# Fitting a nanobody to a DUF4242 domain-containing protein

The surface this nanobody covers is a patch of helices and loops on a DUF4242 domain-containing protein from Rhodobacterales, where charged, polar and hydrophobic side chains lie close together. Every structure and change in binding described here comes from computation, not experiment.

Target sequence: MARKTFLAIHTYKSELAKKNTFESLKNTVRTDYEWADRWNFPKVQCIATWVGTDDFFFCHWEAETEEDIMTTLTENGLDENLITVAYPIIMHINKNECSGRDPYQVWADVKV

Starting nanobody: QVQLQESGGGLVQAGGSLRLSCAASGSISSIRSIGWYRQAPGKLRELVAAIYKEAGTYYADSVKGRFTISRDNAKNTVYLQMNSLKAEDTAVYYCNAGTGLGLNWDYYWGQGTQVTVSS

Residues are numbered sequentially along each chain, not by an antibody scheme. Replacements are always in the binder, and each variant is built from and compared with the reference, the best design so far.

## Tyr52Ile and Gly102Ile

Problem: Binder Tyr52, in CDR2, rests against target Tyr33, Glu34 and Asp37. Gly102, in CDR3, hydrogen-bonds through its backbone to target Arg38. What does placing isoleucine at both do to the interaction?

Solution: It is predicted to loosen it, leaving no reliable binding arrangement. Isoleucine may lack tyrosine's broad face or crowd glycine's close approach, but the effects cannot be separated.

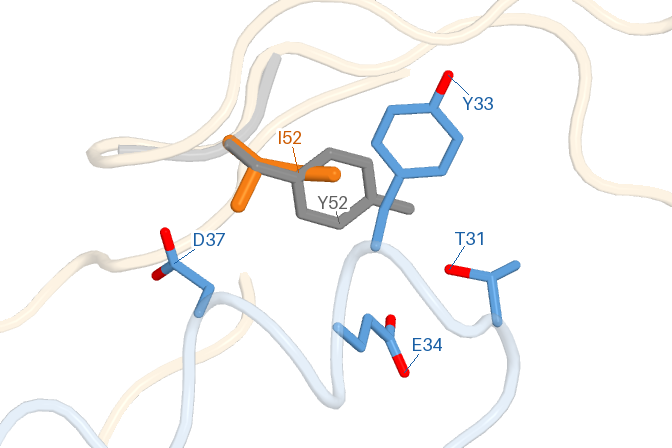
Tyr52Ile on the reference pose near target Tyr33, Glu34 and Asp37, with the old side chain gray, the new orange and target residues blue. The close-ups each come from a single predicted structure, whose polar contacts are dashed; the discussion ignores those that don't recur across predictions.

## Glu54Pro, Gly102Ser and Leu103Ala

Problem: Binder Glu54 (CDR2) touches target Asn40 and Asp37, bonding to the latter through its backbone. Gly102 bonds to target Arg38, and Leu103 (CDR3) nestles against target Leu25, Trp39 and Leu78. What is the verdict on these replacements?

Solution: Unfavourable, with weaker predicted binding and uncertain placement. Proline has no backbone NH to donate, serine restricts the loop, and alanine offers little hydrophobic surface. Any could contribute.

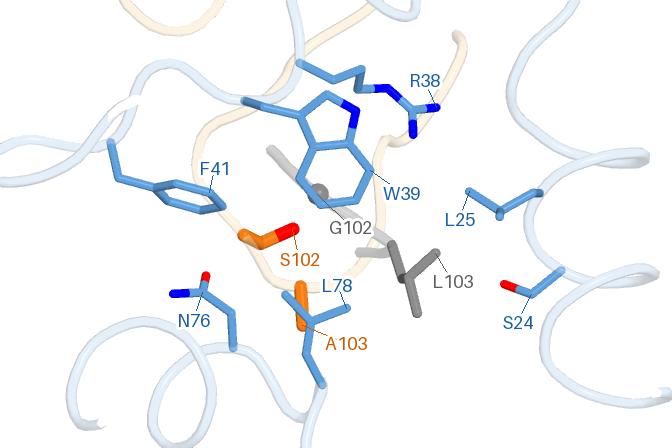
Gly102Ser and Leu103Ala on the reference pose, near target Leu25, Arg38, Trp39 and Leu78.

## Arg32Glu, Leu101Phe and Tyr107Phe

Problem: Binder Arg32 (CDR1) forms a salt bridge with target Asp37. In CDR3, Leu101 lies against target Arg38 and Phe41, while Tyr107 hydrogen-bonds to target Thr28, Arg30 and Glu34. Which way does this variant move binding?

Solution: Downward, in the prediction, and the complex is unresolved. Glutamate could repel target Asp37, while phenylalanine at 107 lacks a polar group for its neighbours.

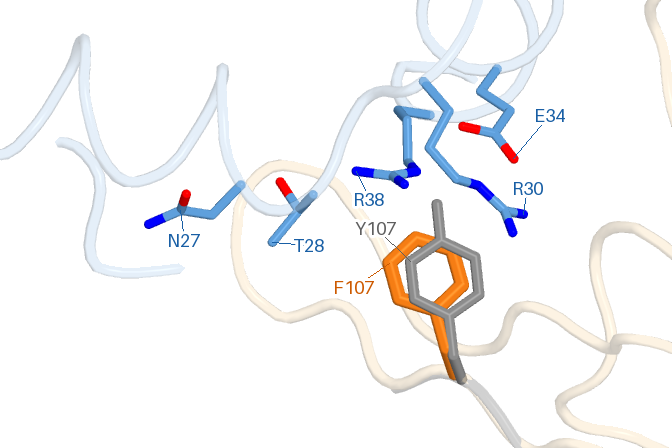
Tyr107Phe beside target Thr28, Arg30 and Glu34.

## Arg32Trp, Asn96Tyr and Leu103Asn

Problem: Binder Arg32 pairs with target Asp37, Asn96 (CDR3) hydrogen-bonds to target Arg30, and Leu103 occupies the hydrophobic patch. Does binding drop with this variant?

Solution: Yes, it is expected to drop, and no dependable pose emerges. Losing a salt bridge, enlarging position 96 and putting an amide among nonpolar groups are all plausible costs.

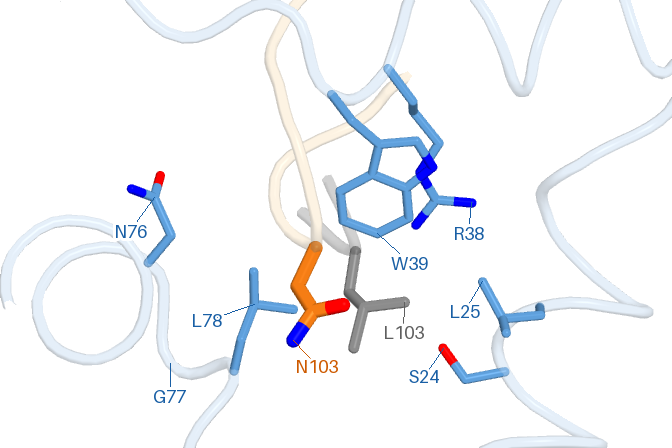
Leu103Asn near target Leu25, Trp39 and Leu78.

## Thr57Pro and Trp105Tyr

Problem: Binder Thr57 (CDR2) only grazes target Tyr33, while Trp105 (CDR3) leans on target Arg38. Is there any binding benefit from these replacements?

Solution: Yes, a predicted benefit, and this variant becomes the reference. Both new residues keep their predecessors' contacts. Binder Leu103 gains contact with target Ser24, while Ala55 loses a backbone bond to target Asp37. Proline may stiffen CDR2, but the contacts do not clearly explain the gain.

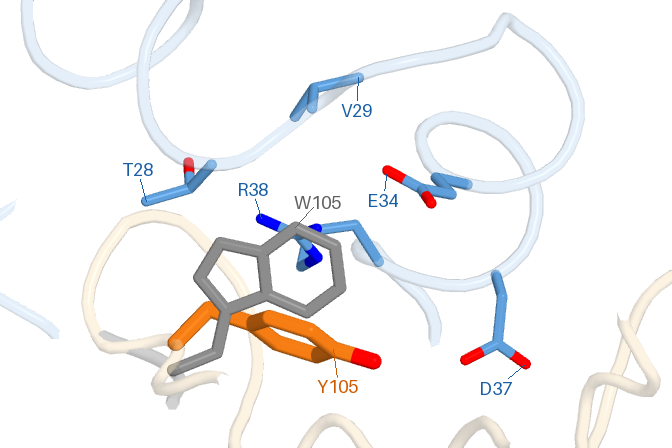
Trp105Tyr beside target Thr28 and Arg38.

## Glu54Ser and Asn104Ile

Problem: Binder Glu54 touches target Asn40 and makes a backbone bond to target Asp37. Asn104 (CDR3) hydrogen-bonds to the backbone of target Asn76. Would this pair make the binder better?

Solution: Probably, yes. Modelled binding improves, and both replacements join the reference. Ser54 keeps the old contacts and adds a hydrogen bond to target Asn40, while Ile104 packs against target Asn76. Binder Leu103 and Tyr105 gain bonds to target Asn76 and Asn27, respectively. Binder Arg32 and Gly102 each lose a bond, and Leu103 leaves target Leu25. Removing negative charge near target Asp37 may help, though neither replacement is tested alone.

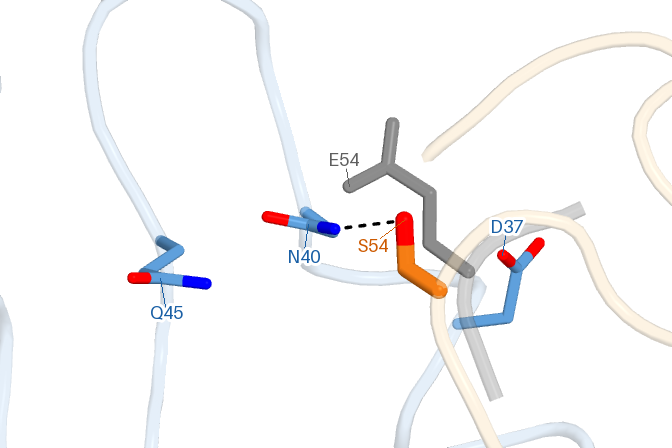
Glu54Ser beside target Asp37 and Asn40.

## Tyr52Lys and Tyr105Arg

Problem: Binder Tyr52 covers target Tyr33, Glu34 and Asp37. Tyr105 touches target Thr28 and Arg38 and bonds to the Asn27 backbone. What do two positive replacements do to the interaction?

Solution: They loosen it greatly in the prediction, with no trustworthy pose. Lysine's attraction to nearby acids may not make up for the lost ring, and arginine could repel target Arg38.

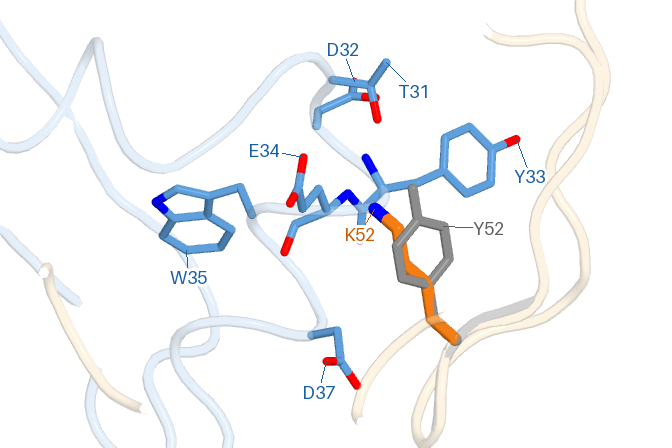
Tyr52Lys on the reference pose, near target Tyr33, Glu34 and Asp37.

## Ser54Val, Leu103Val and Ile104Leu

Problem: Binder Ser54 bonds to target Asp37 and Asn40. Leu103 touches target Ser24, Trp39 and Leu78 and bonds to Asn76, which Ile104 also contacts. What is the verdict here?

Solution: Strongly unfavourable, with much weaker computed binding and no settled placement. Valine cannot replace serine's hydroxyl or match leucine's reach, and leucine branches differently from isoleucine. The cause could be any of these.

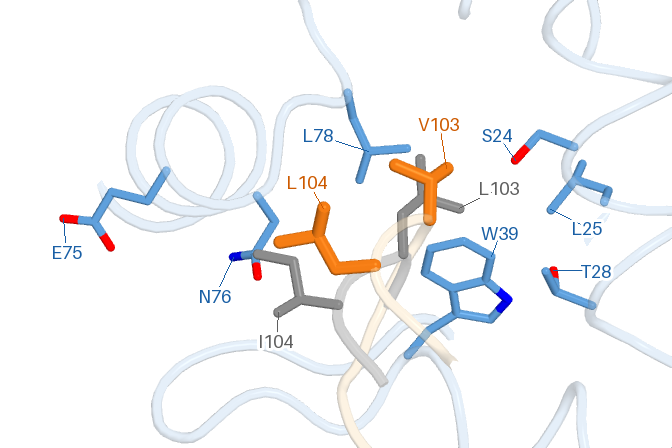
Leu103Val and Ile104Leu near target Trp39, Asn76 and Leu78.

## Ser54His, Gly56Tyr and Leu101Arg

Problem: Binder Ser54 bonds to target Asp37 and Asn40, Gly56 (CDR2) skims target Tyr33, and Leu101 meets target Arg38, Asn40 and Phe41. Which way does binding move with this variant?

Solution: Sharply downward, by prediction, and the binder cannot be reliably placed. All three side chains grow, so crowding is plausible, as is repulsion between binder Arg101 and target Arg38.

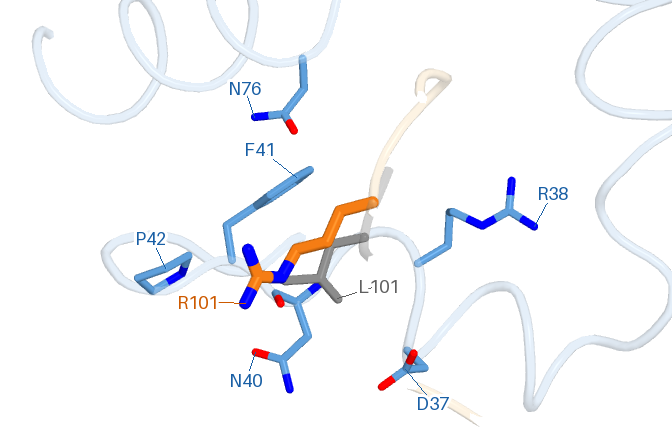
Leu101Arg near target Arg38, Asn40 and Phe41.

## Tyr52Phe and Leu101Ile

Problem: Binder Tyr52 lies on target Tyr33, Glu34 and Asp37, and Leu101 on target Arg38, Asn40 and Phe41. Do these replacements make binding drop?

Solution: Yes, predicted binding drops steeply, and the pose is uncertain. Only a hydroxyl is removed and a branch moved, which suggests that at least one site needs more than similar chemistry.

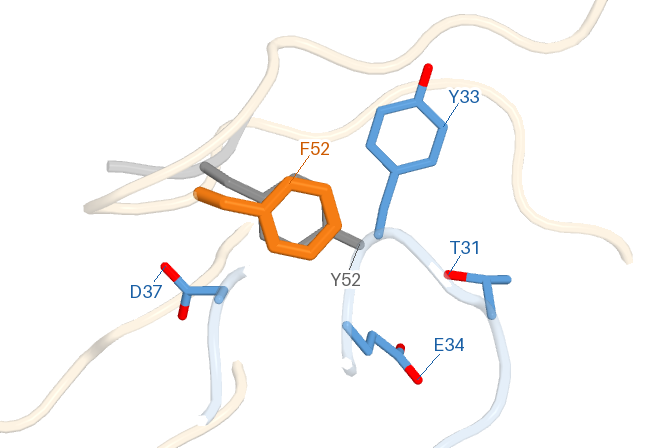
Tyr52Phe near target Tyr33, Glu34 and Asp37.

## Gly102Asp and Ile104Leu

Problem: Binder Gly102 bonds backbone to backbone with target Arg38, and Ile104 rests on target Asn76. Does this variant bring any binding benefit?

Solution: None. It is a large predicted liability, with no convincing complex. Like isoleucine and serine, aspartate may disturb a close backbone approach that suits glycine, although Ile104Leu could be responsible instead.

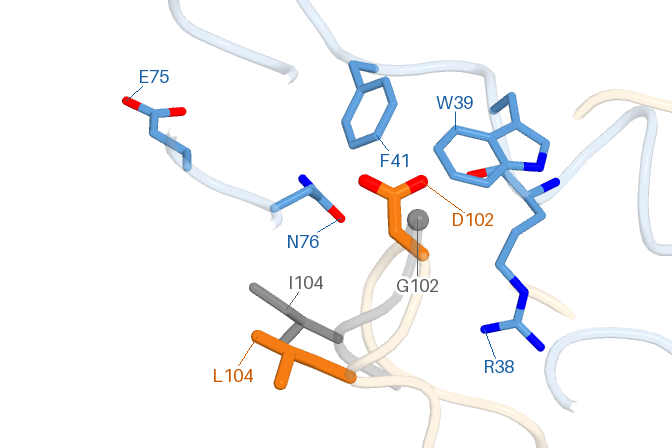
Gly102Asp and Ile104Leu on the reference pose, near target Arg38 and Asn76.

## Pro57Tyr, Gly100Ala and Ile104Ser

Problem: Binder Pro57 brushes target Tyr33, Gly100 (CDR3) brushes target Arg38, and Ile104 contacts target Asn76. Would these replacements make the binder better?

Solution: Probably not. Computed binding looks far worse, and the pose is unresolved. Proline and glycine can shape loops while touching little, so altered loop geometry may add to the loss of isoleucine's packing.

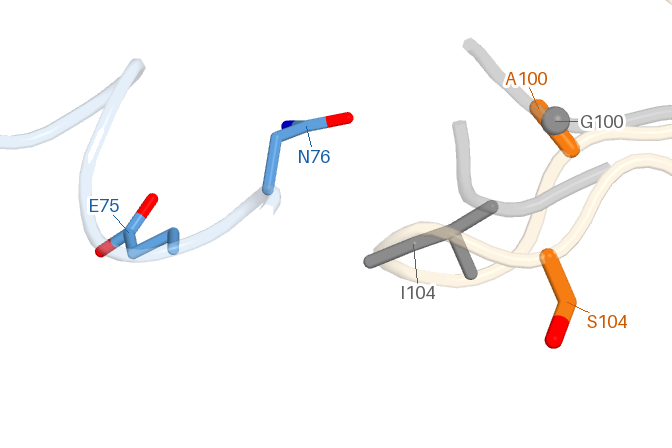
Ile104Ser and Gly100Ala on the reference pose, with target Glu75 and Asn76.

## Pro57Thr, Ile104Ser and Tyr105Trp

Problem: Binder Pro57 grazes target Tyr33, Ile104 touches target Asn76, and Tyr105 contacts target Asn27, Thr28 and Arg38. What does this variant do to the interaction?

Solution: It is expected to loosen it severely, leaving no clear arrangement. Two replacements undo an earlier gain by restoring starting residues, and serine may be too small to pack as isoleucine does.

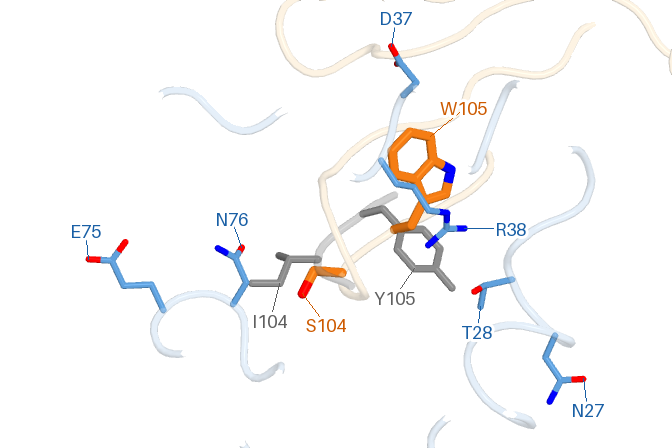
Tyr105Trp and Ile104Ser near target Thr28, Arg38 and Asn76.

## Ser54Arg, Ile104Asn and Tyr105Trp

Problem: Binder Ser54 bonds to target Asp37 and Asn40, Ile104 meets target Asn76, and Tyr105 contacts target Asn27, Thr28 and Arg38. What is the verdict on this combination?

Solution: Unfavourable, with far weaker predicted binding and no credible pose. Asn104 and Trp105 both occur in the starting design, so suspicion falls partly on Arg54, which may not reproduce serine's short-range bonding.

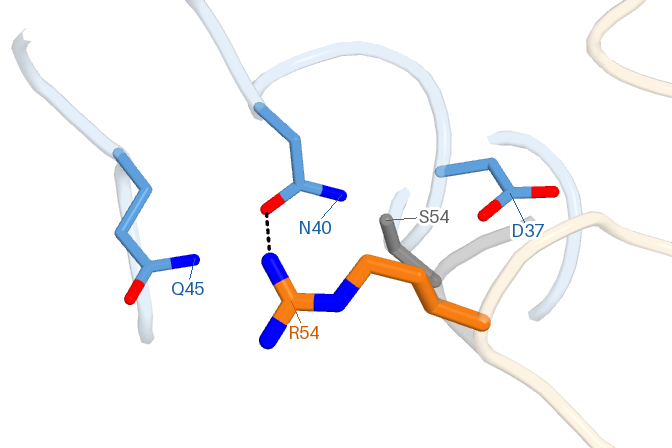
Ser54Arg near target Asp37 and Asn40.

## Tyr52Leu and Leu103Gly

Problem: Binder Tyr52 covers target Tyr33, Glu34 and Asp37, while Leu103 contacts target Ser24, Trp39, Asn76 and Leu78. In which direction does this variant shift binding?

Solution: Far downward in the model, with the binder's position in doubt. Both replacements shrink a packing side chain, probably weakening two separate parts of the interface.

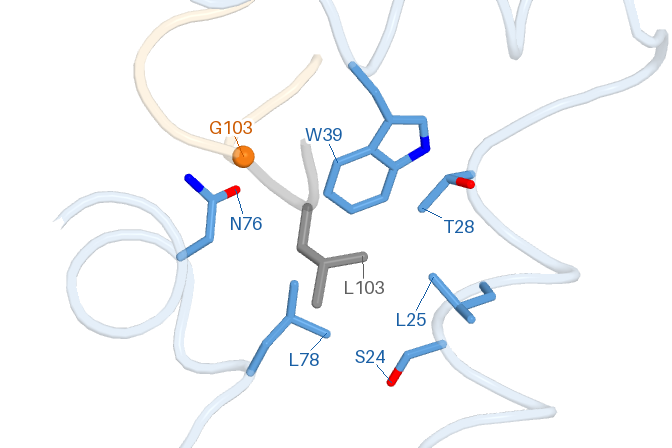
Leu103Gly on the reference pose, near target Ser24, Trp39 and Leu78.

## Pro57Val and Ile104Val

Problem: Binder Pro57 lightly touches target Tyr33, and Ile104 sits against target Asn76. Does valine at both positions make binding drop?

Solution: Yes, predicted binding drops. Val57 still grazes the target, but Val104 makes no consistent contact, perhaps because it is one carbon shorter. Binder Ala55 gains packing on target Asp37, while Ser54 and Tyr105 lose their bonds to target Asn40 and Asn27, respectively.

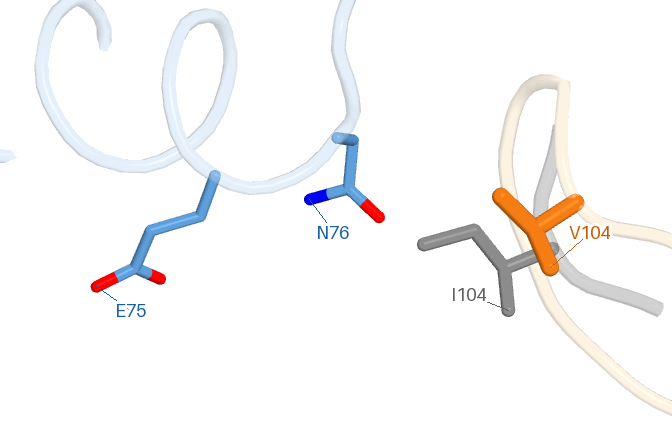
Ile104Val beside target Glu75 and Asn76.

## Ala55Val, Thr99Val and Tyr107Glu

Problem: Binder Ala55 (CDR2) skims target Tyr33, Ala36 and Asp37, and Thr99 (CDR3) skims target Arg38. Tyr107 hydrogen-bonds to target Thr28, Glu34 and Arg38. Is there any binding benefit from these replacements?

Solution: Yes, a predicted benefit, making this variant the reference. Val55 packs against target Tyr33 and Ala36, Glu107 touches target Thr28 and forms a salt bridge with Arg30, and Val99 has no lasting contact. Binder Tyr52 gains a bond to target Glu34, and Leu101 one to target Asn76. Binder Leu103 trades target Ser24 and Trp39 for Leu25, and Tyr105 loses its bond to target Asn27. Fuller packing and the charge pair plausibly help, but their shares are unknown.

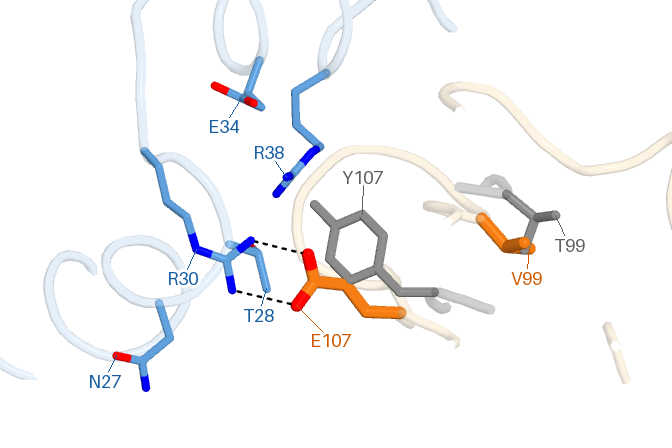
Tyr107Glu and Thr99Val near target Thr28, Arg30 and Arg38.

## What this target wants from a binder

The best design carries Glu54Ser, Ala55Val, Thr57Pro, Thr99Val, Asn104Ile, Trp105Tyr and Tyr107Glu. Its predicted binding is far better than the start's, though its modelled interface is only moderately certain.

Final nanobody: QVQLQESGGGLVQAGGSLRLSCAASGSISSIRSIGWYRQAPGKLRELVAAIYKSVGPYYADSVKGRFTISRDNAKNTVYLQMNSLKAEDTAVYYCNAGVGLGLIYDEYWGQGTQVTVSS

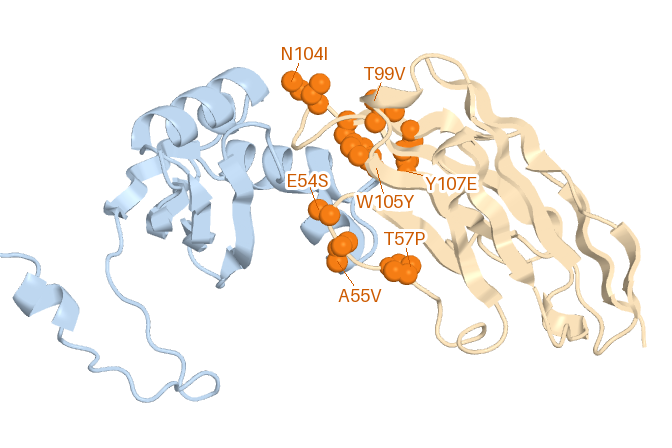
The final complex, with the target pale blue, the binder pale orange and side chains that differ from the start as orange spheres.

Around target Asp37, the predictions favor a positive binder residue at 32, backbone bonds from 53 and 54, and a small polar side chain at 54 that also reaches target Asn40. Target Tyr33 is covered by binder tyrosines at 52 and 58 and valine at 55, with proline nearby at 57. Target Arg30 pairs with binder Glu107 and framework Tyr37.

In CDR3, the predictions favor leucine at 101 against target Phe41, glycine at 102 and tyrosine at 105 beside target Arg38, leucine at 103 against target Leu25 and Leu78, and isoleucine at 104 against target Asn76.

They argue against replacing binder Arg32, Tyr52, Leu101, Gly102 or Leu103, shortening Ile104, or placing positive charge near target Arg38, and even conservative swaps can be costly. Because every variant combines replacements, these preferences remain inferences.